# Side-chain replacements in an antibody Fv directed at a Rieske domain protein

The binder covered a surface of loops, strands and a short helical segment on a Rieske domain-containing protein from Betaproteobacteria, where aromatic and aliphatic side chains lay among polar and charged ones. All structures and binding effects were computed, and none was tested experimentally.

Target sequence: MSDLPPPQHWFDVPGAPAPGTLLGLRDTLVDGAACMHTVQTFKLLLLRSGPEVKAYVNRCAHFGVPLAEKQQHLIYTPHTSVSCNVHYAQYRWSDGLCTSGDCEGESLLPIPLEVDAQGHIRIAQDAPTP

Starting Fv: VH: EVKLHQSGAELVNPGASVKISCKAPGYTSSSLVIEWVKQRPGHGLEWIGEIDIYRGKTNYNEKFKDKATFTADTSSNTAYMQLSSLTSDDSAVYYCAKRPFDYWGQGTTVTVSS VL: DIELTQSPSSMYASLGERVTITCKASQDINKRLNWFQQKPGKSPKTLIYHANGLDDGVPSRFSGSGSGQDYSLIISSLEFEDMGIYYCLQFLRLPLTFGGGTKLELK

This is the structural model for those sequences.
Amino acid sequence: MSDLPPPQHWFDVPGAPAPGTLLGLRDTLVDGAACMHTVQTFKLLLLRSGPEVKAYVNRCAHFGVPLAEKQQHLIYTPHTSVSCNVHYAQYRWSDGLCTSGDCEGESLLPIPLEVDAQGHIRIAQDAPTP
Amino acid sequence: EVKLHQSGAELVNPGASVKISCKAPGYTSSSLVIEWVKQRPGHGLEWIGEIDIYRGKTNYNEKFKDKATFTADTSSNTAYMQLSSLTSDDSAVYYCAKRPFDYWGQGTTVTVSS
Amino acid sequence: DIELTQSPSSMYASLGERVTITCKASQDINKRLNWFQQKPGKSPKTLIYHANGLDDGVPSRFSGSGSGQDYSLIISSLEFEDMGIYYCLQFLRLPLTFGGGTKLELK
């Protein structure tokens, strides 16, 4: 029984943090790594490619489940894709687009970021508030 | 921690069917995919297929699509595999495992009398 | 189907020896490979996820490496409890397929 419609934006997900929330330090992320992270109850992915960091809600577009339960279970190809370990969906690194699996054409929910001169990763200050 | 408990050993006649259960008590994730694996004595491991317990989605190895049928009971977190038209080639230990194979059941030995 | 060929099919090794077990895929599987250990009379136990991700509680003498079609499981210093059969599994494409196994016995 579904109680709620699927969220359309990261800020519609229960527990979504406020703009400006610190997510971590870029230098703790290995280049080409996809890392699972949690802020309180809010689950997200941080993907590093060189100086750039991208974030997505850790929520599969098909069923709304985390892509993996543990960091070492997370399937990804550096700079290229992250994959759902539950139903084999593959998501493009650059924009979260599902490129294979039953959710083709749908996307991970992106979280807008700002990275400061010291490498602090924060949710963008001008992002929508819930 | 997930613990998978399988039903007990089966001794059955050729041509019969058997239903093996795999229970994950206390599992509370929104997704639970159970993998089924066959191991005959002196042989390796063969993937039979899988079922998403909560959504009912199945994937079968083509080799087993006419042999095995997967069902589930979401209220008890239990997956079932029914094996039909049993022959001596079906005598094996059958395992369930939770994707991504981080937890395995203890195995169920099926012996088909000849 | 993607075939996995393990080498050797069996081997003897001495305590303290470095052991390498290989798994070759019939096509590039992009590190979608797990390693399992099975001791006699027991269920398989996962050692390594995604080519090189060590499972919780697995001794650090175990490691995995490889890419493309060629993967290895390494035991840096063999201990007596490491005897058993080792399997690789690919999960790039359905059907999931296992390697034929490598039986590791004490010399």

Numbering is sequential along each chain. H: and L: mark the binder's heavy and light chains, and unprefixed residues belong to the target.

Initially, the heavy chain packed against Phe63, Val65, His73, Val86 and Tyr88 and formed salt bridges with Glu69 and Asp102. The light chain covered Gln72, His73, Ile75 to Thr77 and Tyr88, with a salt bridge to Lys70. Each variant was built from and compared with the template, the best design up to that point.

## H:p.Ser30Ala/H:p.Ser31Thr/H:p.Arg99Gly

This variant was judged neutral for predicted binding. In CDR-H3, glycine gave up the hydrogen bonds and packing of H:Arg99 at Val86 and Tyr88, while the CDR-H1 replacements only grazed the target. New contacts, including H:Val33 packing on Val86 and H:Glu35 hydrogen bonding to Tyr88, may have compensated.

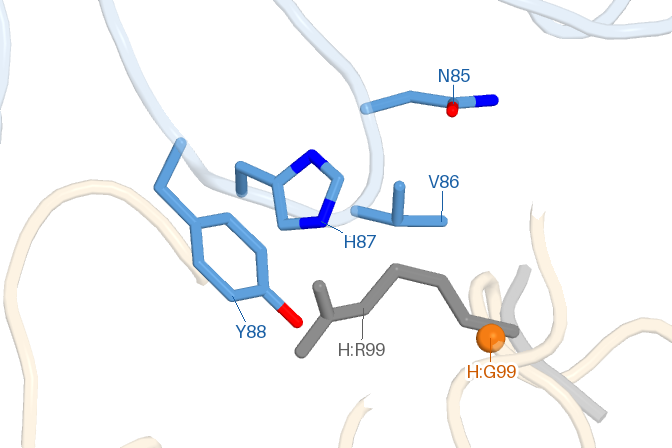
H:p.Arg99Gly is shown beside Val86 and Tyr88, with the old side chain gray, the new one orange and target residues blue. Here and below, any dashes link polar atoms that lie close in one sampled model; a bond that most other predictions lack is treated as absent in the text.

## H:p.Arg55Tyr/L:p.Gly53Pro/L:p.Leu96Lys

With these replacements, predicted binding rose, and the variant became the template. H:Tyr55 in CDR-H2 kept the packing on Phe63, now between aromatic rings. In CDR-L2, proline packed against Gln72 where glycine had made no stable contact, and nearby L:His50 gained a hydrogen bond to the Tyr76 backbone. In CDR-L3, the long, amine-tipped L:Lys96 packed on and hydrogen bonded to Tyr88, which leucine had only brushed. The individual contributions were not separated.

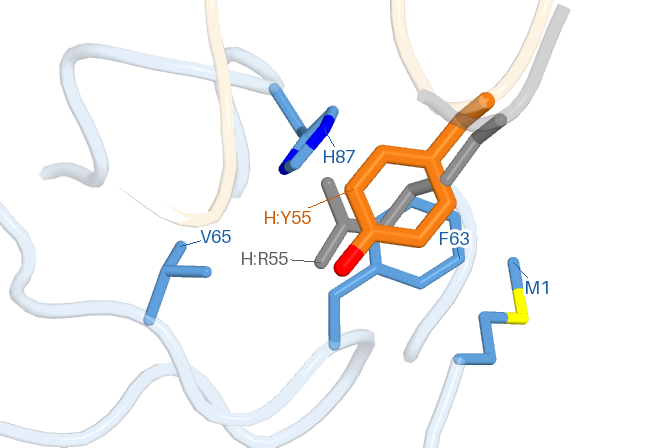
H:p.Arg55Tyr is shown with Phe63, Val65 and His87.

## H:p.Tyr55Ser

This replacement probably left modelled binding about as tight as before. The small serine only skimmed Phe63, and the pose shifted. H:Val33 took up packing on Phe63 and H:Ser30 bonded to Lys43, perhaps offsetting lost bonds to His87, Asp102 and the Val86 backbone.

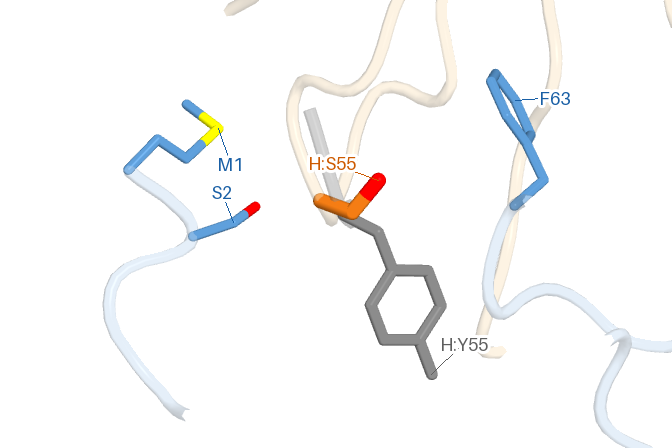
H:p.Tyr55Ser is shown near Met1, Ser2 and Phe63, with the old binder laid onto the new pose.

## H:p.Glu35Asp

Shortening this acidic side chain was neutral for predicted binding. The glutamate had made marginal contact with Tyr88 and aspartate made no stable contact, so little appeared to be at stake.

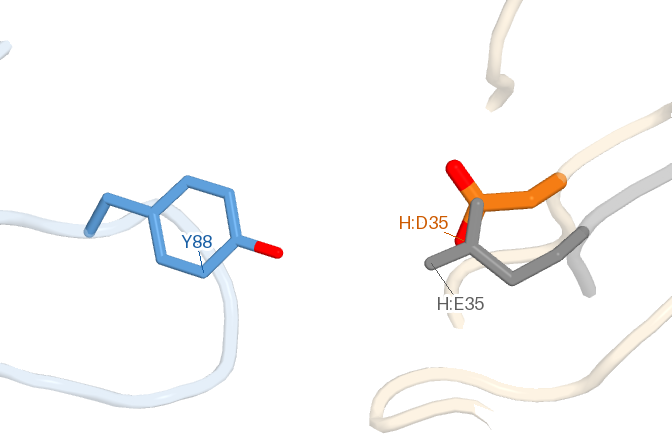
H:p.Glu35Asp is shown with Tyr88.

## H:p.Tyr55Trp/L:p.Tyr49Trp/L:p.Pro53Ile

Predicted binding fell far below that of the template. Both tryptophans kept their predecessors' packing partners, but L:Ile53 only grazed Gln72. The salt bridge from L:Asp56 to Lys70 was lost, as were hydrogen bonds to Tyr88 and the Tyr76 backbone. Added bulk near Gln72 may have disturbed the fit, although no single replacement could be blamed.

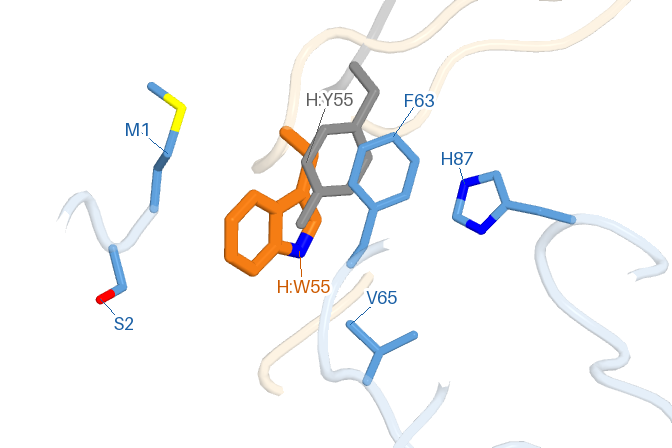
H:p.Tyr55Trp is shown with Met1, Phe63 and Val65.

## H:p.Ile53Val/H:p.Asp102Pro/L:p.Pro53Ile

The models suggested that this set left the Fv binding far less tightly, in a different pose. H:53 made no stable contact with either side chain, and L:Ile53 packed on Gln72 and His73. Proline at H:102 removed a negative charge close to Glu69 but also lost the packing on His73. Its restricted backbone may have reshaped CDR-H3, outweighing any relief of repulsion.

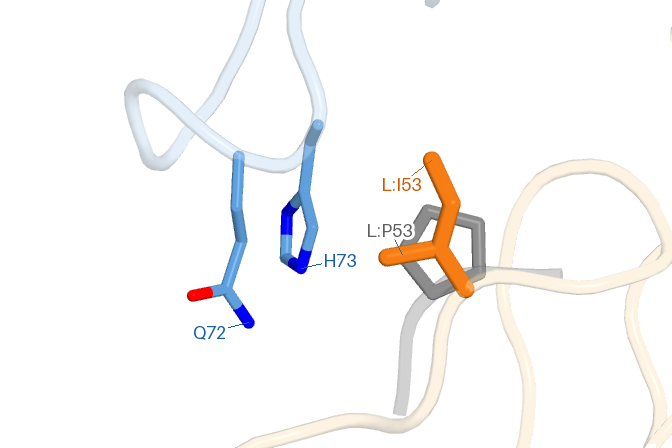
L:p.Pro53Ile is shown near Gln72 and His73, with the old binder laid onto the new pose.

## H:p.Tyr55Asp/L:p.Arg32Leu

This pair was unfavorable for predicted binding. H:Asp55 still packed on Phe63. In CDR-L1, leucine preserved the packing on Ile75 but could not supply arginine's hydrogen bond to Thr77. L:Asn30 also lost its bond to Thr77, and L:His50 switched from the Tyr76 backbone to that of Gln72. Poorer polar anchoring on this strand was a plausible cause.

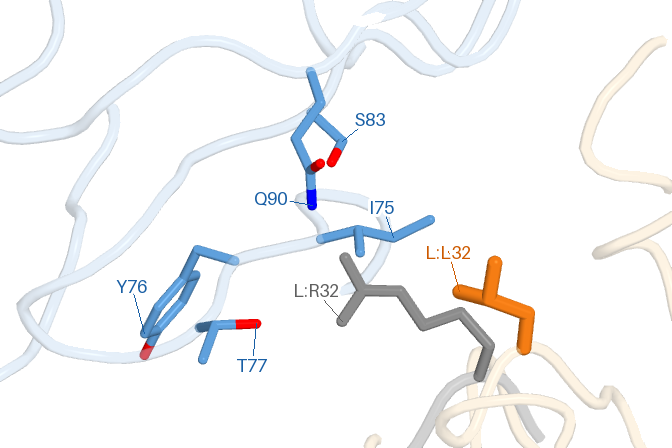
L:p.Arg32Leu is shown with Ile75, Thr77 and Ser83.

## L:p.Arg32Ser

With serine alone at this position, computed binding declined. It retained neither the Ile75 packing nor the Thr77 hydrogen bond, and L:His50 again lost its bond to Tyr76. A short polar side chain apparently lacked the necessary reach.

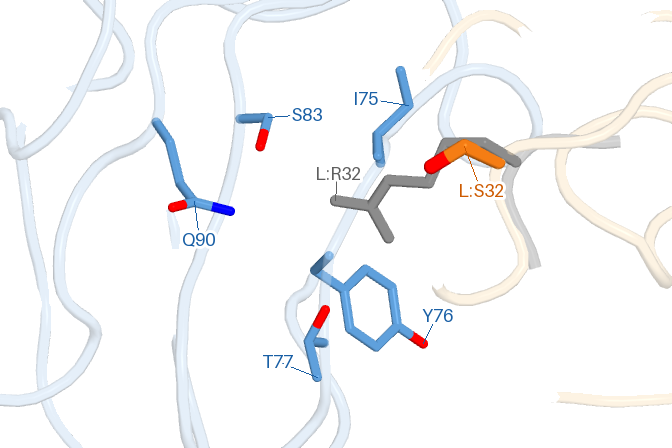
L:p.Arg32Ser is shown with Ile75, Tyr76 and Thr77.

## H:p.Ser31Tyr/H:p.Pro100Arg

These replacements were predicted to leave binding much weaker. H:Ser31 had lightly touched Val65, Val86 and His87, and H:Pro100 had packed on His73. Both new side chains were much larger and may not have fitted, but the variant could not be placed reliably enough to establish its contacts.

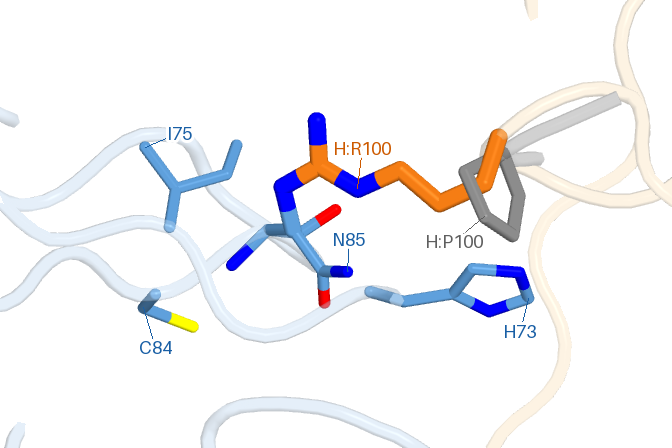
H:p.Pro100Arg is shown with His73, Ile75 and Asn85.

## L:p.Tyr49Gln

This framework replacement was strongly unfavorable for predicted binding. Tyrosine had packed against both Gln72 and His73, whereas glutamine retained only His73. A broad, rigid ring seemed to cover this helical segment better than a flexible amide.

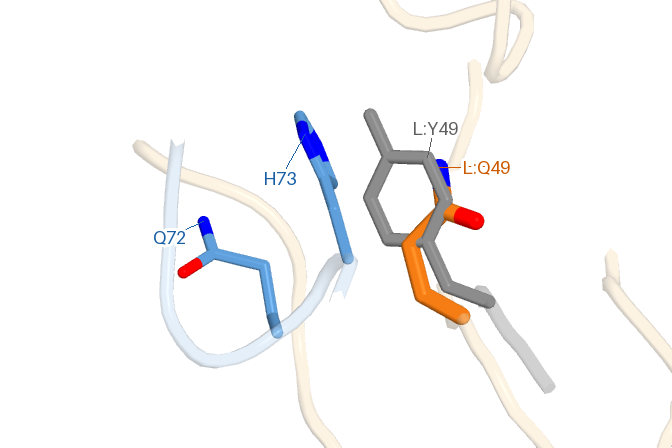
L:p.Tyr49Gln is shown with Gln72 and His73.

## H:p.Tyr55Phe/H:p.Tyr103Ile

Predicted binding stayed level with the template. The pose shifted, and H:Phe55 packed on Ser2 and Gly64 instead of Phe63. H:Ile103 lost tyrosine's faint contact with Lys70. New H:Ser31 contacts with Lys43, Pro66 and Glu69 may have balanced the bonds lost at Glu69, His87 and Asp102.

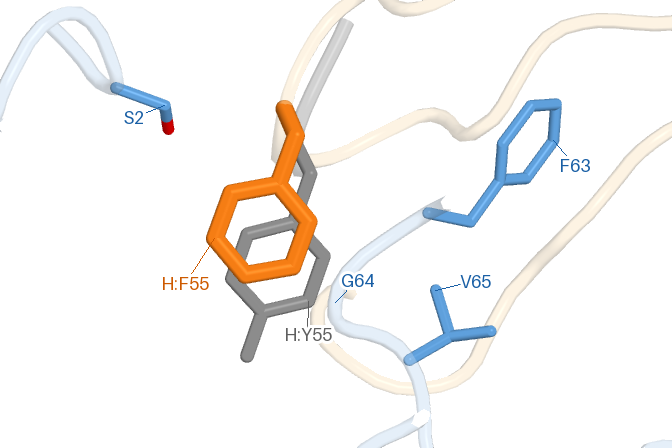
H:p.Tyr55Phe is shown near Ser2, Phe63 and Gly64, with the old binder laid onto the new pose.

## H:p.Arg99Asn

Asparagine probably left modelled affinity about the same. It exchanged arginine's contacts with Val86 and Tyr88 for a hydrogen bond to the Asn85 backbone, while H:Glu50 bonded to Tyr88 and H:Ser29 to Glu69. As with glycine, other residues appeared able to cover for the arginine.

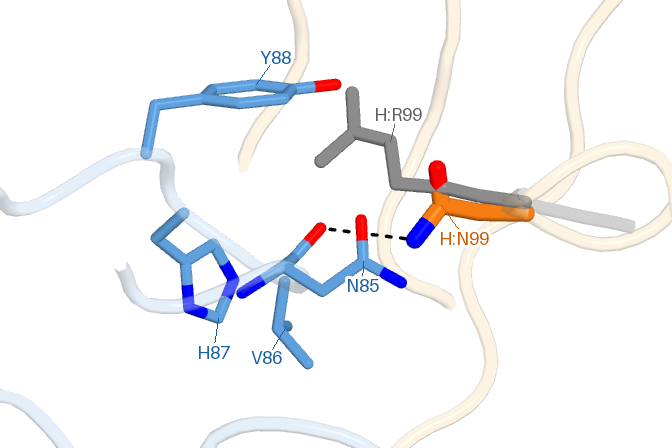
H:p.Arg99Asn is shown with Asn85, Val86 and Tyr88.

## H:p.Ile53Leu/L:p.Arg32Lys/L:p.Pro53Ile

This combination was markedly detrimental to predicted binding, which the contacts did not explain. H:53 remained off the target, L:Lys32 kept arginine's contacts with Ile75 and Thr77, and L:Ile53 packed on Gln72 as proline had. L:p.Pro53Ile had also appeared in two earlier steep losses, suggesting a role for proline's rigidity, but always alongside other replacements.

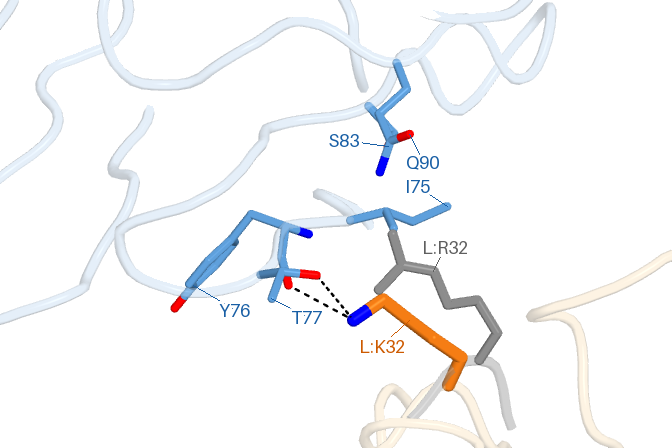
L:p.Arg32Lys is shown with Ile75, Thr77 and Ser83.

## L:p.Phe91Leu

With leucine at this CDR-L3 position, predicted binding dropped. The side chain packed on Tyr88 instead of Ile75, and the pose shifted. H:Tyr55 left Phe63 and H:Asp52 left His87, although other residues took over those partners, and the salt bridge to Asp102 was lost. The ring against Ile75 may have helped hold the Fv in register.

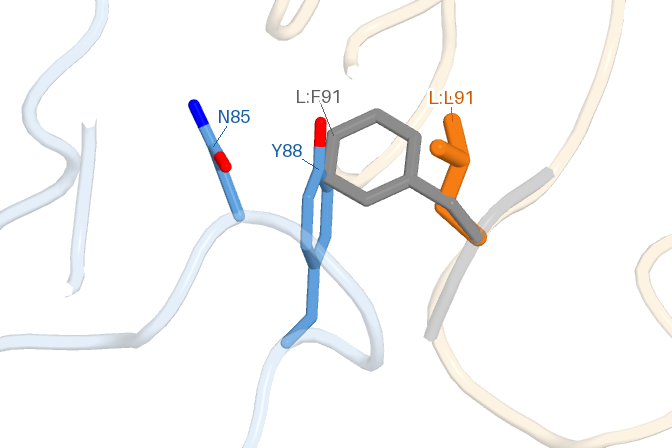
L:p.Phe91Leu is shown near Asn85 and Tyr88, with the old binder laid onto the new pose.

## H:p.Pro100Ser/L:p.Asp56Phe

This pair was expected to leave the Fv binding less tightly. H:Ser100 kept the His73 packing and added a hydrogen bond to Asn85. Phenylalanine, however, made no stable contact where L:Asp56 had paired with Lys70 and hydrogen bonded to Gln72. The pose shifted, breaking bonds to His87 and Asp102. A nonpolar ring seemed ill suited to this polar patch, though its effect was not isolated.

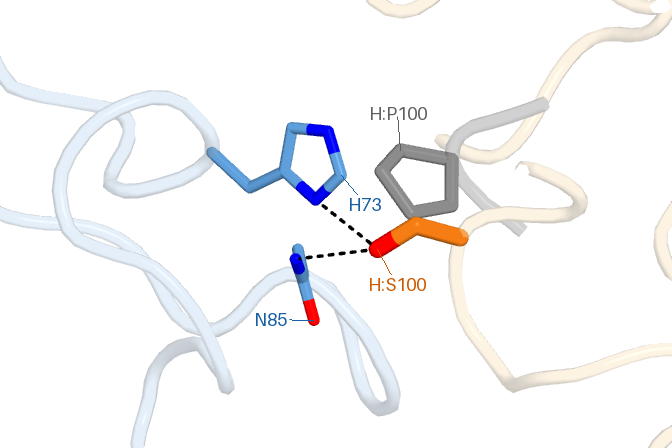
H:p.Pro100Ser is shown with His73 and Asn85.

## L:p.Leu94Tyr

This replacement was favorable for predicted binding and was carried into the template. Leucine in this CDR-L3 position had made no stable contact in the preceding template, whereas tyrosine packed on Tyr88. The longer aromatic side chain likely supplied both reach and a matching surface.

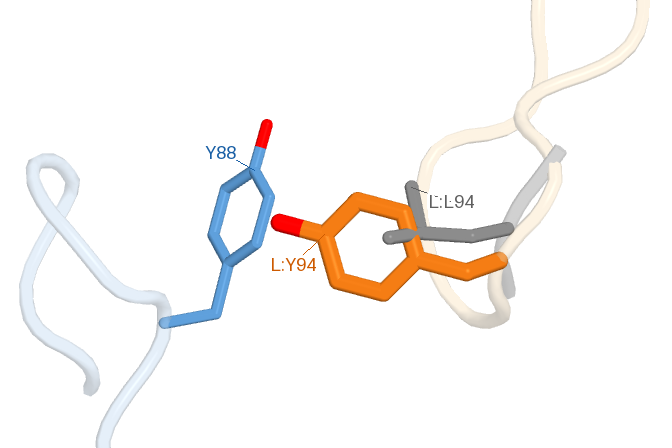
L:p.Leu94Tyr is shown with Tyr88.

## H:p.Ser29Arg/H:p.Ser30Pro

With this CDR-H1 pair, predicted binding increased, and the variant became the template. Proline packed on Val65, which serine had only brushed. H:Arg29 made no stable contact where serine had grazed Glu69, and light-chain hydrogen bonds to Ser83 and His73 were lost. Nonpolar packing or a stiffer loop may have accounted for the gain, but the replacements were not examined separately.

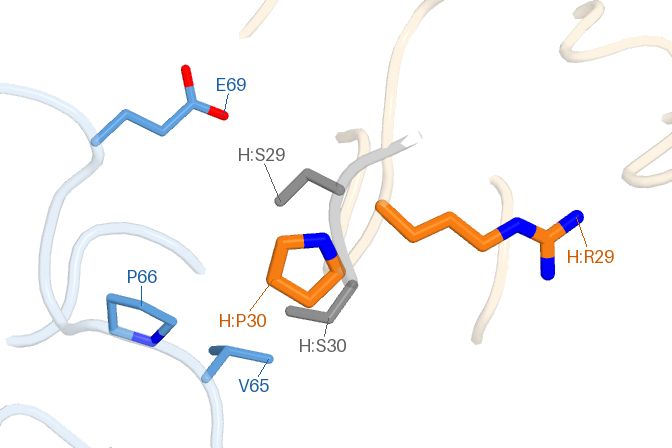
H:p.Ser29Arg/H:p.Ser30Pro is shown with Val65, Pro66 and Glu69.

## Final design and target preferences

The best design carried H:p.Ser29Arg/H:p.Ser30Pro/H:p.Arg55Tyr/L:p.Gly53Pro/L:p.Leu94Tyr/L:p.Leu96Lys. It was predicted to bind far better than the starting Fv, with a confidently modelled interface.

Final Fv: VH: EVKLHQSGAELVNPGASVKISCKAPGYTRPSLVIEWVKQRPGHGLEWIGEIDIYYGKTNYNEKFKDKATFTADTSSNTAYMQLSSLTSDDSAVYYCAKRPFDYWGQGTTVTVSS VL: DIELTQSPSSMYASLGERVTITCKASQDINKRLNWFQQKPGKSPKTLIYHANPLDDGVPSRFSGSGSGQDYSLIISSLEFEDMGIYYCLQFLRYPKTFGGGTKLELK

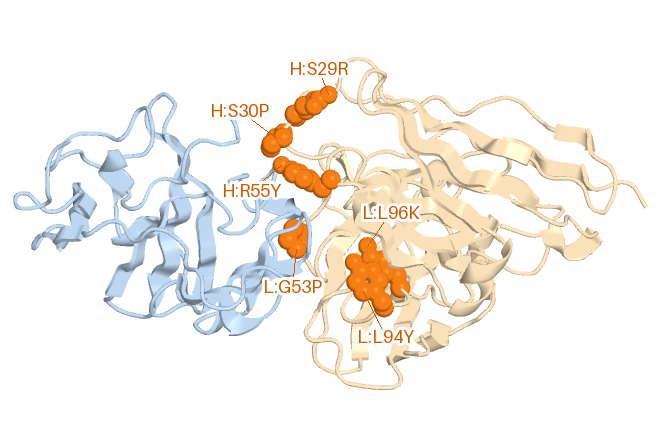
The final complex is shown with the target pale blue, the binder pale orange and side chains that differ from the start as orange spheres.

The clearest preferences in the predictions were on the light chain. They favored aromatic rings at L:49 against Gln72 and His73, at L:91 against Ile75, and at L:94 against Tyr88. L:32 needed a long hydrogen-bond donor, such as arginine, spanning Ile75 and Thr77.

Combined replacements gave less direct support for proline at L:53 against Gln72 and at H:30 against Val65, lysine at L:96 against Tyr88, and aspartate at L:56 beside Lys70. The final heavy chain also retained salt bridges from H:Lys98 to Glu69 and from H:Lys57 to Asp102, which were never varied directly. H:35, H:55 and H:99 tolerated smaller side chains.

The predictions disfavored giving up the rings at L:49 or L:91 and truncating L:32. They also argued against sets containing isoleucine at L:53, proline at H:102, phenylalanine at L:56, or bulky residues at H:31 and H:100 together.